# Designing a Binder for Cytidine Deaminase

The target is cytidine deaminase from Bacteroidota.

Target sequence: MEEKEVKIRYTIYQTIEELSKEEQLLLEKAKIATKSAYAPYSGFNVGAAILLENGIIVTGNNQENAAYPSGLCAERVAMFAASSHYPDIPMKIIAITANSEKFEVNFPISPCGSCRQVMSEYETKQNQPMKVILMGSKGDIQVINTISGLLPFMFHADELKQKNI

Starting binder, the first reference: GRERVFRLDEGFLDDFEEFVQEYGFFHNYARAVYAMARYFLENADDDEEAAREVAENLRRLFGDRFVEAYVEDGELYLVFRERR

Modelled complex:
């Protein structure tokens, strides 16, 4: 029997001012994106903002659907749009924020497992880390330096990709 | 039918998301439920009030699939009916 461990490092900031100005702007863009979220079923609005390496910011918000398979989380809306418009430009940072129409969200909320898997695909594709910034509507801010820090045992199938395209 | 119990802990989001997906509920429900439940645990006057507020909201979101919410030893438990 052999025991192994994986250590995941993250940082908790207590104020937005502790982040870089670039990160503060990105988080603000994610907060603005929550305002047009389509969440009539949950009343829980999530916004995401992705900073590309060339300085472009792509946003997304959750889009709920009466048919569950047809809905998308904020992270996937943002990432699919970013990859579609800028397929060869790496994603540096994703900021994710959330609020509720009924109660205060003063703690960071992690992406769901399926969204973590989508995020992992793009981090793997670009072969460089993507930083994650998580915040509710206020309160502590959680920063993880890589997507792999959110999903250390991700599914991948690099050997199934078309080689030398 | 059978009942499934979820504890509001570090694994809740992943466990509950699987349930939401399996029973065709709305995409964002797992995070919404987690945030709502945590809010009431932190802000209600006592555990019984927190459980009551959480239950009221879960009944709106899940209808007859939801059974009850209760606090035991400081931990919140959510009970749902499984598909037969």
């Amino acid at each position: 029997m052999e025991e192994k461990e994986v250590k995941i490092r993250y940082t908790i900031y207590q104020t937005i001012e502790e982040l870089s100005k670039e990160e503060q702007l990105l988080l603000e863009k994610a907060k603005i994106a929550t305002k047009s979220a389509y969440a009539p079923y949950s009343g829980f609005n999530v916004g995401a903002a992705i900073l590309l390496e060339n300085g472009i910011i792509v946003t997304g918000n959750n889009q709920e659907n009466a048919a569950y398979p047809s809905g998308l989380c904020a992270e996937r809306v943002a990432m699919f749009a970013a990859s579609s418009h800028y397929p060869d430009i790496p994603m540096k940072i994703i900021a994710i924020t959330a609020n509720s129409e009924k109660f205060e969200v003063n703690f960071p909320i992690s992406p769901c497992g399926s969204c973590r898997q989508v995020m992992s695909e793009y981090e793997t594709k670009q072969n460089q880390p993507m930083k994650v910034i998580l915040m509710g509507s206020k309160g502590d801010i959680q920063v993880i330096n890589t997507i792999s820090g959110l999903l250390p045992f991700m599914f991948h199938a690099d050997e199934l990709k078309q080689k030398n395209i | 039918g059978r009942e499934r119990v979820f504890r509001l802990d570090e694994g809740f989001l992943d466990d509950f998301e699987e349930f939401v997906q399996e029973y065709g509920f709305f995409h964002n429900y797992a995070r919404a439920v987690y945030a709502m439940a945590r809010y009431f645990l932190e802000n209600a006057d006592d555990d019984e009030e927190a459980a009551r507020e959480v239950a009221e909201n879960l009944r709106r979101l899940f209808g007859d699939r939801f059974v009850e919410a209760y606090v035991e030893d400081g931990e919140l438990y959510l009970v749902f009916r499984e598909r037969r």

Nobody has measured binding here: the structures and the effects of every substitution are computed by a structure prediction model.

## N28F/A32N

Would you be able to tell whether N28F/A32N damages the interface between the binder and the target?

Prediction: Yes, binding likely suffers, and the reference is unchanged. Both residues sit on the binder's helix 2. In the reference, N28 hydrogen-bonds through its side chain to the backbone of target F44 and touches E64, while A32 rests against F44. With both changed, the model no longer places either residue reliably. One likely factor is that phenylalanine's side chain cannot replace asparagine's hydrogen bond.

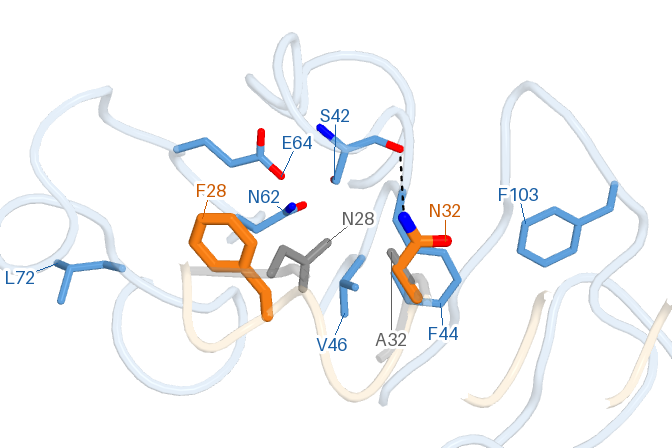
N28F and A32N, old and new side chains (gray and orange), near target residues (blue) including F44, E64 and L72. In every panel, a dashed line is a polar contact in that particular model; some don't hold up in repeat predictions, and the text doesn't count them.

## Q21I/R38Y

Tag the Q21I/R38Y variant with one of: better, worse, tie.

Prediction: Tie, so the reference stays. On helix 1, Q21 touches target Y68, and I21 finds no steady partner. On helix 2, Y38 keeps R38's contact with F107. Elsewhere, E17 gains a hydrogen bond to the backbone of S114, but H27 and N28 lose theirs to the backbones of C73 and F44. These gains and losses plausibly offset each other.

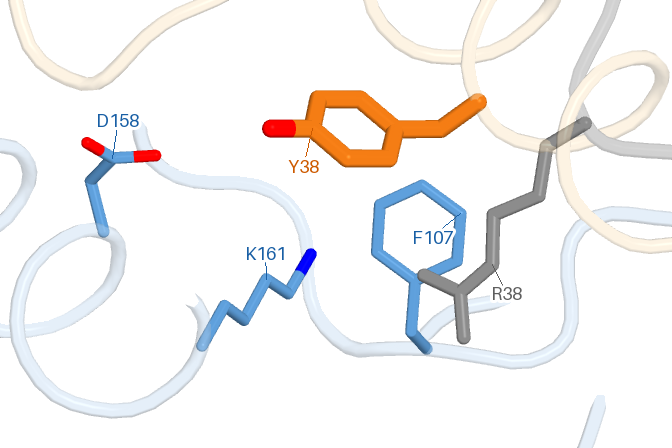
R38Y, with target residues F107, D158 and K161.

## G24A

Does G24A give this binder better affinity for the target than the reference has?

Prediction: No, poorer affinity; the reference stands. G24 lies in the loop between helices 1 and 2 and makes only marginal contact with target Y68, so lost contacts explain little. The modelled position of A24 is unreliable. A possible reason is that glycine allows backbone shapes that alanine does not, which can matter in a loop.

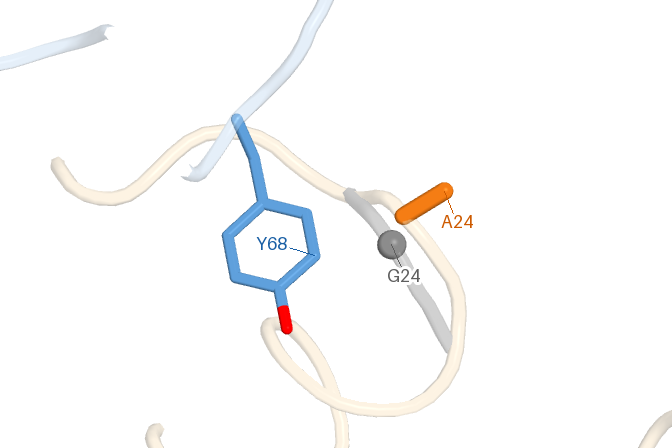
G24A, with target residue Y68.

## R60Q

Is the interface damaged by R60Q?

Prediction: No, binding likely holds, at about the reference's level, and R60 is retained. This helix 3 residue places its positive charge near the target's K102, also positive. Glutamine removes that repulsion but makes only slight contact with K102 in return. The like charges were probably too loosely placed to cost much.

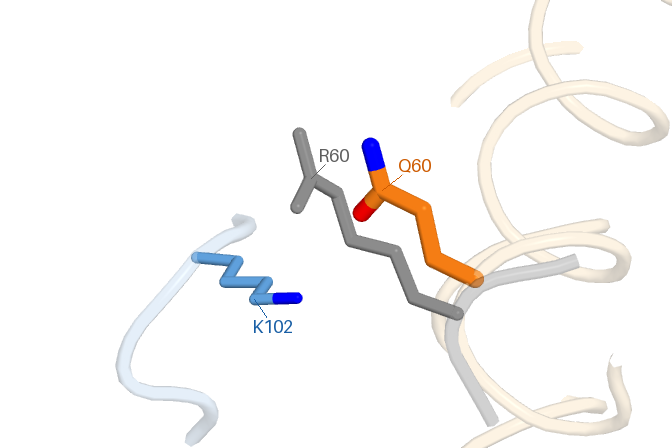
R60Q, with target residue K102.

## R31M/M36F

Better, worse or tie: which tag fits the R31M/M36F variant?

Prediction: Worse, by a large margin, so neither substitution is kept. R31, on helix 2, lies against target F44, V46 and I109 and forms a salt bridge with E75. M36, further along the helix, touches F103. In the candidate, neither new side chain has a dependable position. Methionine carries no charge, so losing the salt bridge probably contributes, though the pair does not show how much M36F adds.

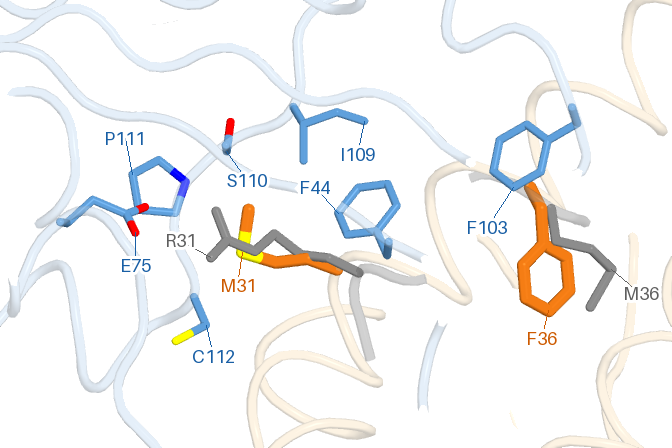
R31M and M36F, with target residues including F44, E75, F103 and I109.

## Y29F/R38Y

Does Y29F/R38Y improve affinity over the reference?

Prediction: Yes, better affinity, and the pair becomes part of the new reference. Y29, on helix 2, touches target Y41 and S42; F29 keeps S42 and reaches Y68 instead of Y41. Y38 again holds R38's place against F107. Nearby, F25 now meets Y68 and H27 meets C112, while Q21 loses Y68. More nonpolar, aromatic contact around Y68 may help, but the two substitutions are not separated.

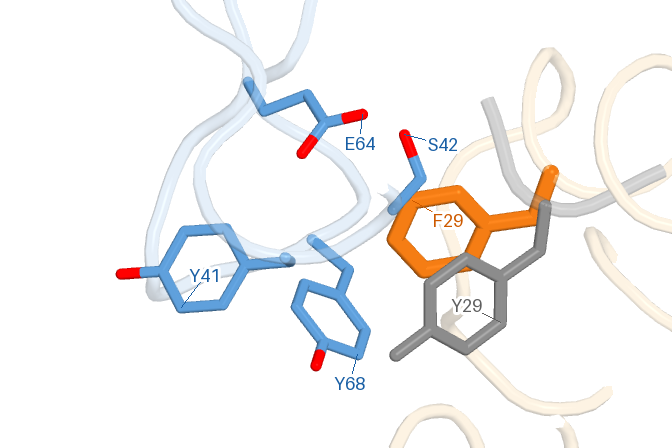
Y29F, with target residues Y41, S42, E64 and Y68.

## N57Y

Would N57Y, added to the new reference, harm the interface?

Prediction: No, it likely benefits binding, and Y57 is carried forward. N57, on helix 3, only grazes target K102. Y57 packs against S42 and F103, and its side chain hydrogen-bonds to the backbone of S42. This substitution is tested alone, so the gain is its own. The likely reason is that tyrosine brings both an aromatic surface and a polar hydroxyl to a spot that was barely used.

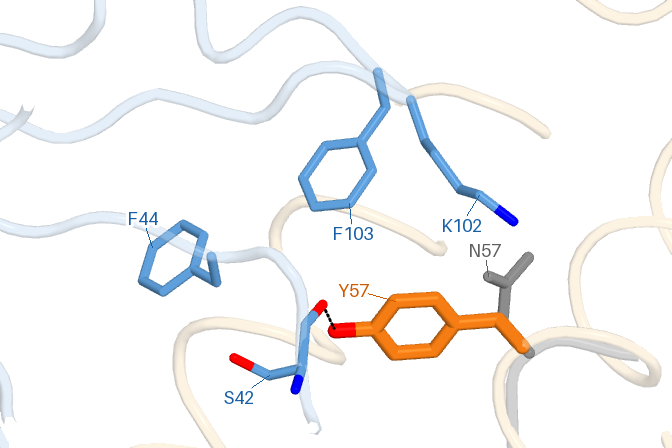
N57Y, with target residues S42, F44, K102 and F103.

## A35I/Y39L

How should the A35I/Y39L variant be tagged: better, worse or tie?

Prediction: Worse, and far so; the reference keeps A35 and Y39. Both are on helix 2. A35 touches target F44 and F103, while I35 touches F44, F107 and I109. Y39 meets F103 and E104, while L39 meets F103 and F107. The new residues are well occupied, but R31 loses F44 and P111, and H27 loses C73. Perhaps the bulkier isoleucine disturbs its surroundings, though the contacts do not account for so large a drop.

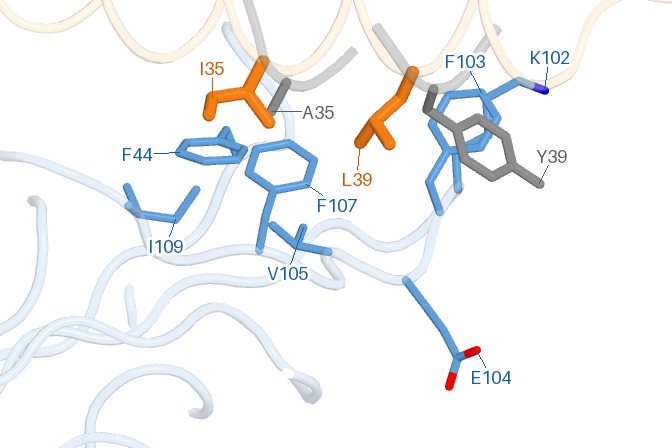
A35I and Y39L, with target residues including F44, F103, E104 and F107.

## F26Y/H27Y

Is F26Y/H27Y predicted to bind the target more tightly than the reference?

Prediction: No, poorer affinity, and the reference does not change. F26, in the loop, touches target E64, Y68, G71, L72 and C73. Y26 keeps most of this and adds hydrogen bonds to the backbones of L72 and C73. At the start of helix 2, Y27 also gains partners, including a hydrogen bond to R76. The contacts look richer, so they do not explain the result.

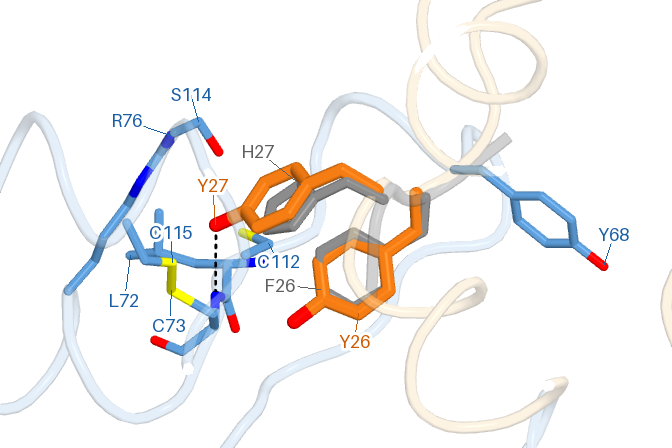
F26Y and H27Y, with target residues including Y68, L72, C73 and R76.

## R31Y/M36L

Can you say whether R31Y/M36L weakens the interface?

Prediction: Yes, binding likely suffers, and severely; R31 and M36 remain in the reference. R31 has its salt bridge with target E75 and its contacts with F44, V46, I109 and P111, and M36 has F103. Neither replacement is confidently placed. Tyrosine is aromatic but uncharged, so it probably cannot stand in for arginine opposite E75. The share due to M36L remains unknown.

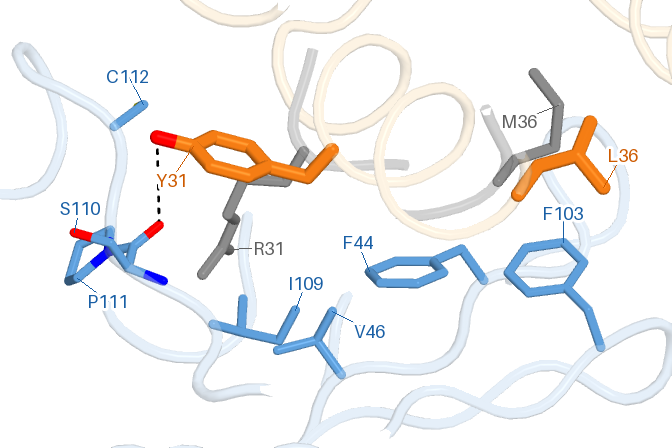
R31Y and M36L, with target residues including F44, V46, F103 and I109.

## A32R

Which tag suits the A32R variant: better, worse or tie?

Prediction: Worse, by a wide margin, so A32 stays. This is a single substitution on helix 2, where the small alanine lies against target F44. The model cannot settle on a trustworthy position for R32. Arginine is long and charged, and there is probably no room for it where alanine sits close to an aromatic ring.

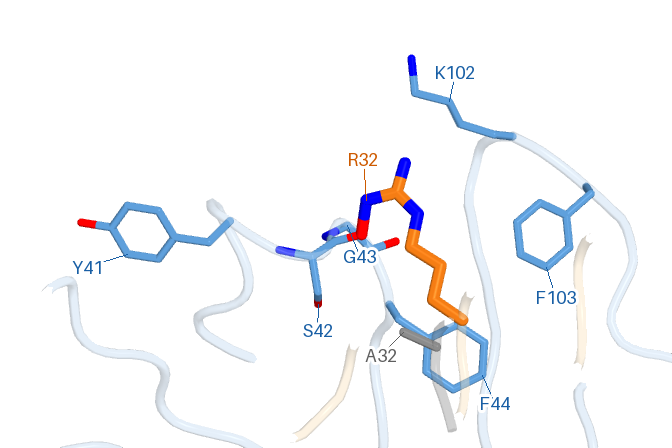
A32R, with target residues including Y41, S42, F44 and F103.

## A35S/Y57F

Compared with the reference, does A35S/Y57F have better affinity?

Prediction: No, poorer affinity, and both substitutions are dropped. On helix 2, S35 keeps A35's contacts with target F44 and F103. On helix 3, F57 still meets F103 but loses S42, both the packing and the hydrogen bond to its backbone. Phenylalanine lacks the hydroxyl that makes this bond, which is a likely cause, although a contribution from A35S cannot be excluded.

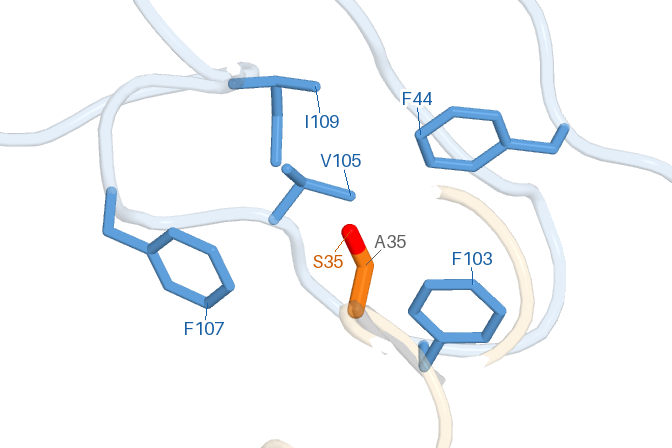
A35S, with target residues including F44, F103, V105 and F107.

## Q21E/F26D

Is Q21E/F26D likely to damage the interface?

Prediction: No, it likely benefits binding, and the pair joins the reference. On helix 1, Q21 makes only passing contact with target S114, whereas E21 hydrogen-bonds to it. In the loop, D26 gives up most of F26's contacts, keeps G71 and brings a negative charge near the negative E64. The new bond at E21 may help, but the contacts do not show why D26 is acceptable, and the pair does not reveal which substitution matters.

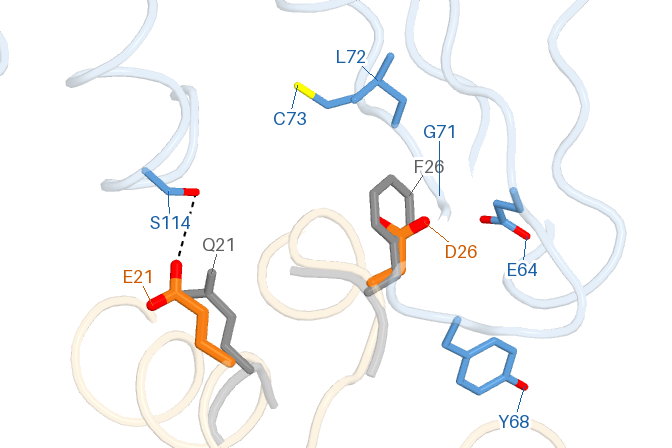
Q21E and F26D, with target residues including E64, G71, L72 and S114.

## Y38W

Tag the Y38W variant: better, worse or tie?

Prediction: Tie, so Y38 is kept. On helix 2, tryptophan touches target F107 just as tyrosine does, and R31 regains P111. Both side chains are large and aromatic, which probably explains why the exchange changes so little.

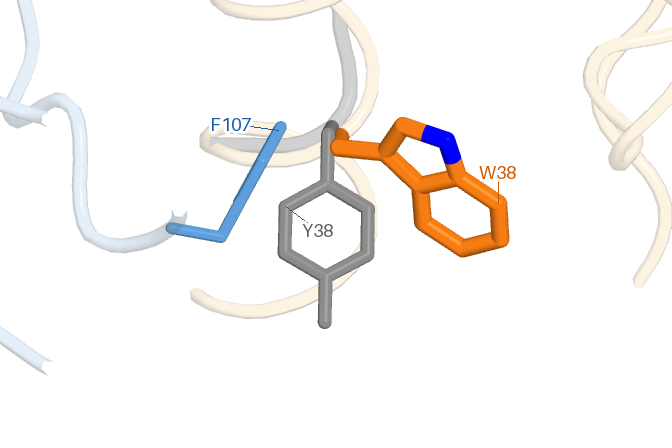
Y38W, with target residue F107.

## N28L/R31Y

Does N28L/R31Y raise the binder's affinity above the reference's?

Prediction: No, far poorer affinity, and the reference holds. Here N28 packs on target F44. R31 touches F44, V46 and I109, pairs with E75 and hydrogen-bonds to the backbone of S110. Neither L28 nor Y31 is placed with confidence. Loss of arginine's positive charge near E75 is again a probable factor, with N28L's part unresolved.

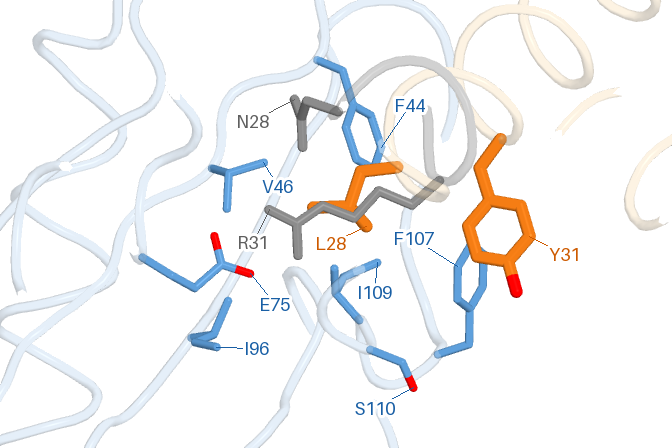
N28L and R31Y, with target residues including F44, E75, I109 and S110.

## A32V/Y39I

Does A32V/Y39I look harmful to the interface?

Prediction: Yes, binding likely suffers, and the reference is unaltered. On helix 2, V32 still touches target F44 and adds S42, while I39 exchanges Y39's contact with E104 for one with F107. Around them, F29 loses S42, R31 loses F44 and Y34 loses F107. Valine's extra bulk may displace these neighbors, but Y39I could be equally responsible.

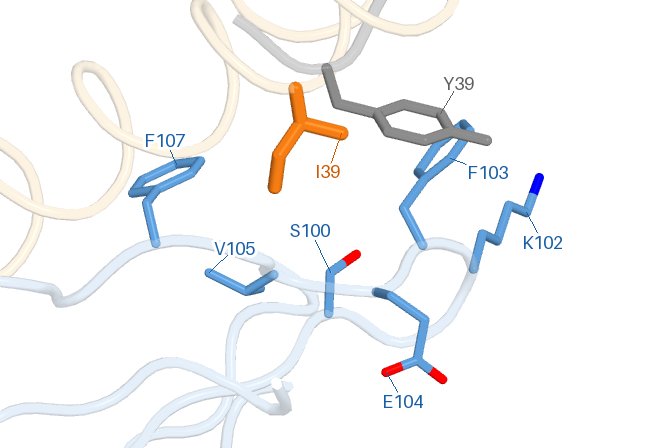
Y39I, with target residues including F103, E104, V105 and F107.

## E17D/F29L

Would you tag the E17D/F29L variant better, worse or tie?

Prediction: Worse, so E17 and F29 are retained. On helix 1, D17 keeps E17's contact with target C112 and its hydrogen bond to the backbone of G113. On helix 2, L29 holds Y68 but loses S42. Leucine lacks phenylalanine's aromatic ring, which may matter beside Y68, yet the effect of E17D is not isolated.

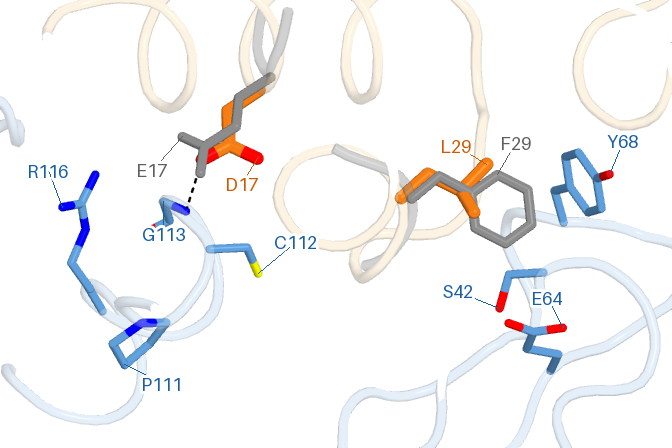
E17D and F29L, with target residues including S42, Y68, C112 and G113.

## F25I/N28E

Does F25I/N28E bind the target better than the reference, as modelled?

Prediction: No, much poorer affinity, and neither substitution is adopted. In the loop, I25 keeps F25's contact with target Y68. On helix 2, E28 leaves F44 for N62 and C73 and comes near E75, while R31 also loses F44. Repulsion between E28 and the negative E75 is a likely contributor, though F25I may add to the loss.

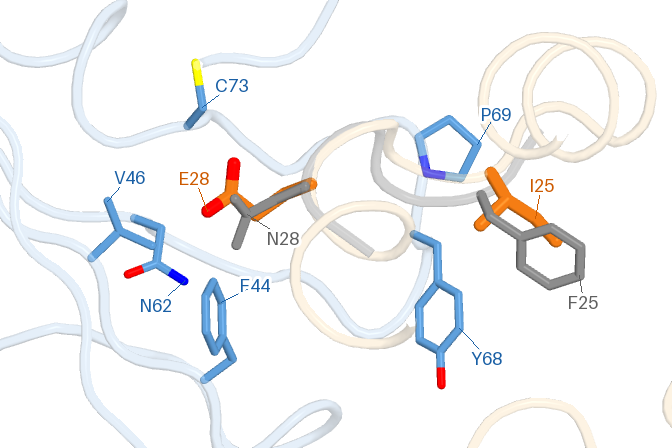
F25I and N28E, with target residues including F44, N62, Y68 and C73.

## The best design

The final reference carries Q21E, F26D, Y29F, R38Y and N57Y. It is predicted to be far better than the starting binder, with a confidently modelled interface.

Final binder: GRERVFRLDEGFLDDFEEFVEEYGFDHNFARAVYAMAYYFLENADDDEEAAREVAEYLRRLFGDRFVEAYVEDGELYLVFRERR

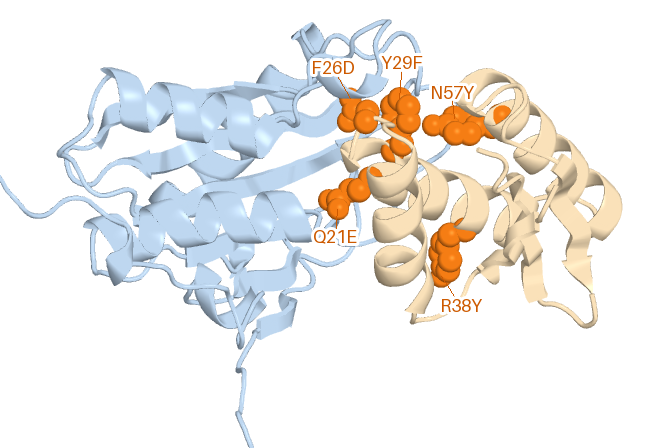
The whole final complex, target pale blue and binder pale orange, with the side chains that differ from the start as orange spheres.

## What this target wants from a binder

The predictions favor a helix 2 that fits closely around target F44. R31 needs a long, positive side chain to pair with E75; every replacement did far worse, though always alongside another substitution. Position 32 should stay small: arginine alone was strongly unfavorable. Alanine also looks safest at 35, and N28 is best left alone, but their replacements were only tested in pairs.

Around F103 and F107, aromatic residues serve well. Position 38 accepts tyrosine or tryptophan, and Y39 is better kept than exchanged for leucine or isoleucine, with the same caution about pairs. M36 was never tested apart from R31. On helix 3, Y57 has the clearest support: it improved the design alone, by contacting S42 and F103 and hydrogen-bonding to the backbone of S42.

Near Y68, F29 is favored, and G24 should remain glycine. On helix 1, E17 and E21 offer hydrogen bonds to G113's backbone and S114. D26 came with E21 in an improved pair, so its own value is uncertain. R60 can become glutamine with little expected change.

Above all, avoid removing the positive charge opposite E75, putting a long charged side chain at 32, or adding a negative charge at 28. More contacts alone are no guarantee: F26Y/H27Y gained several and was still predicted to be worse.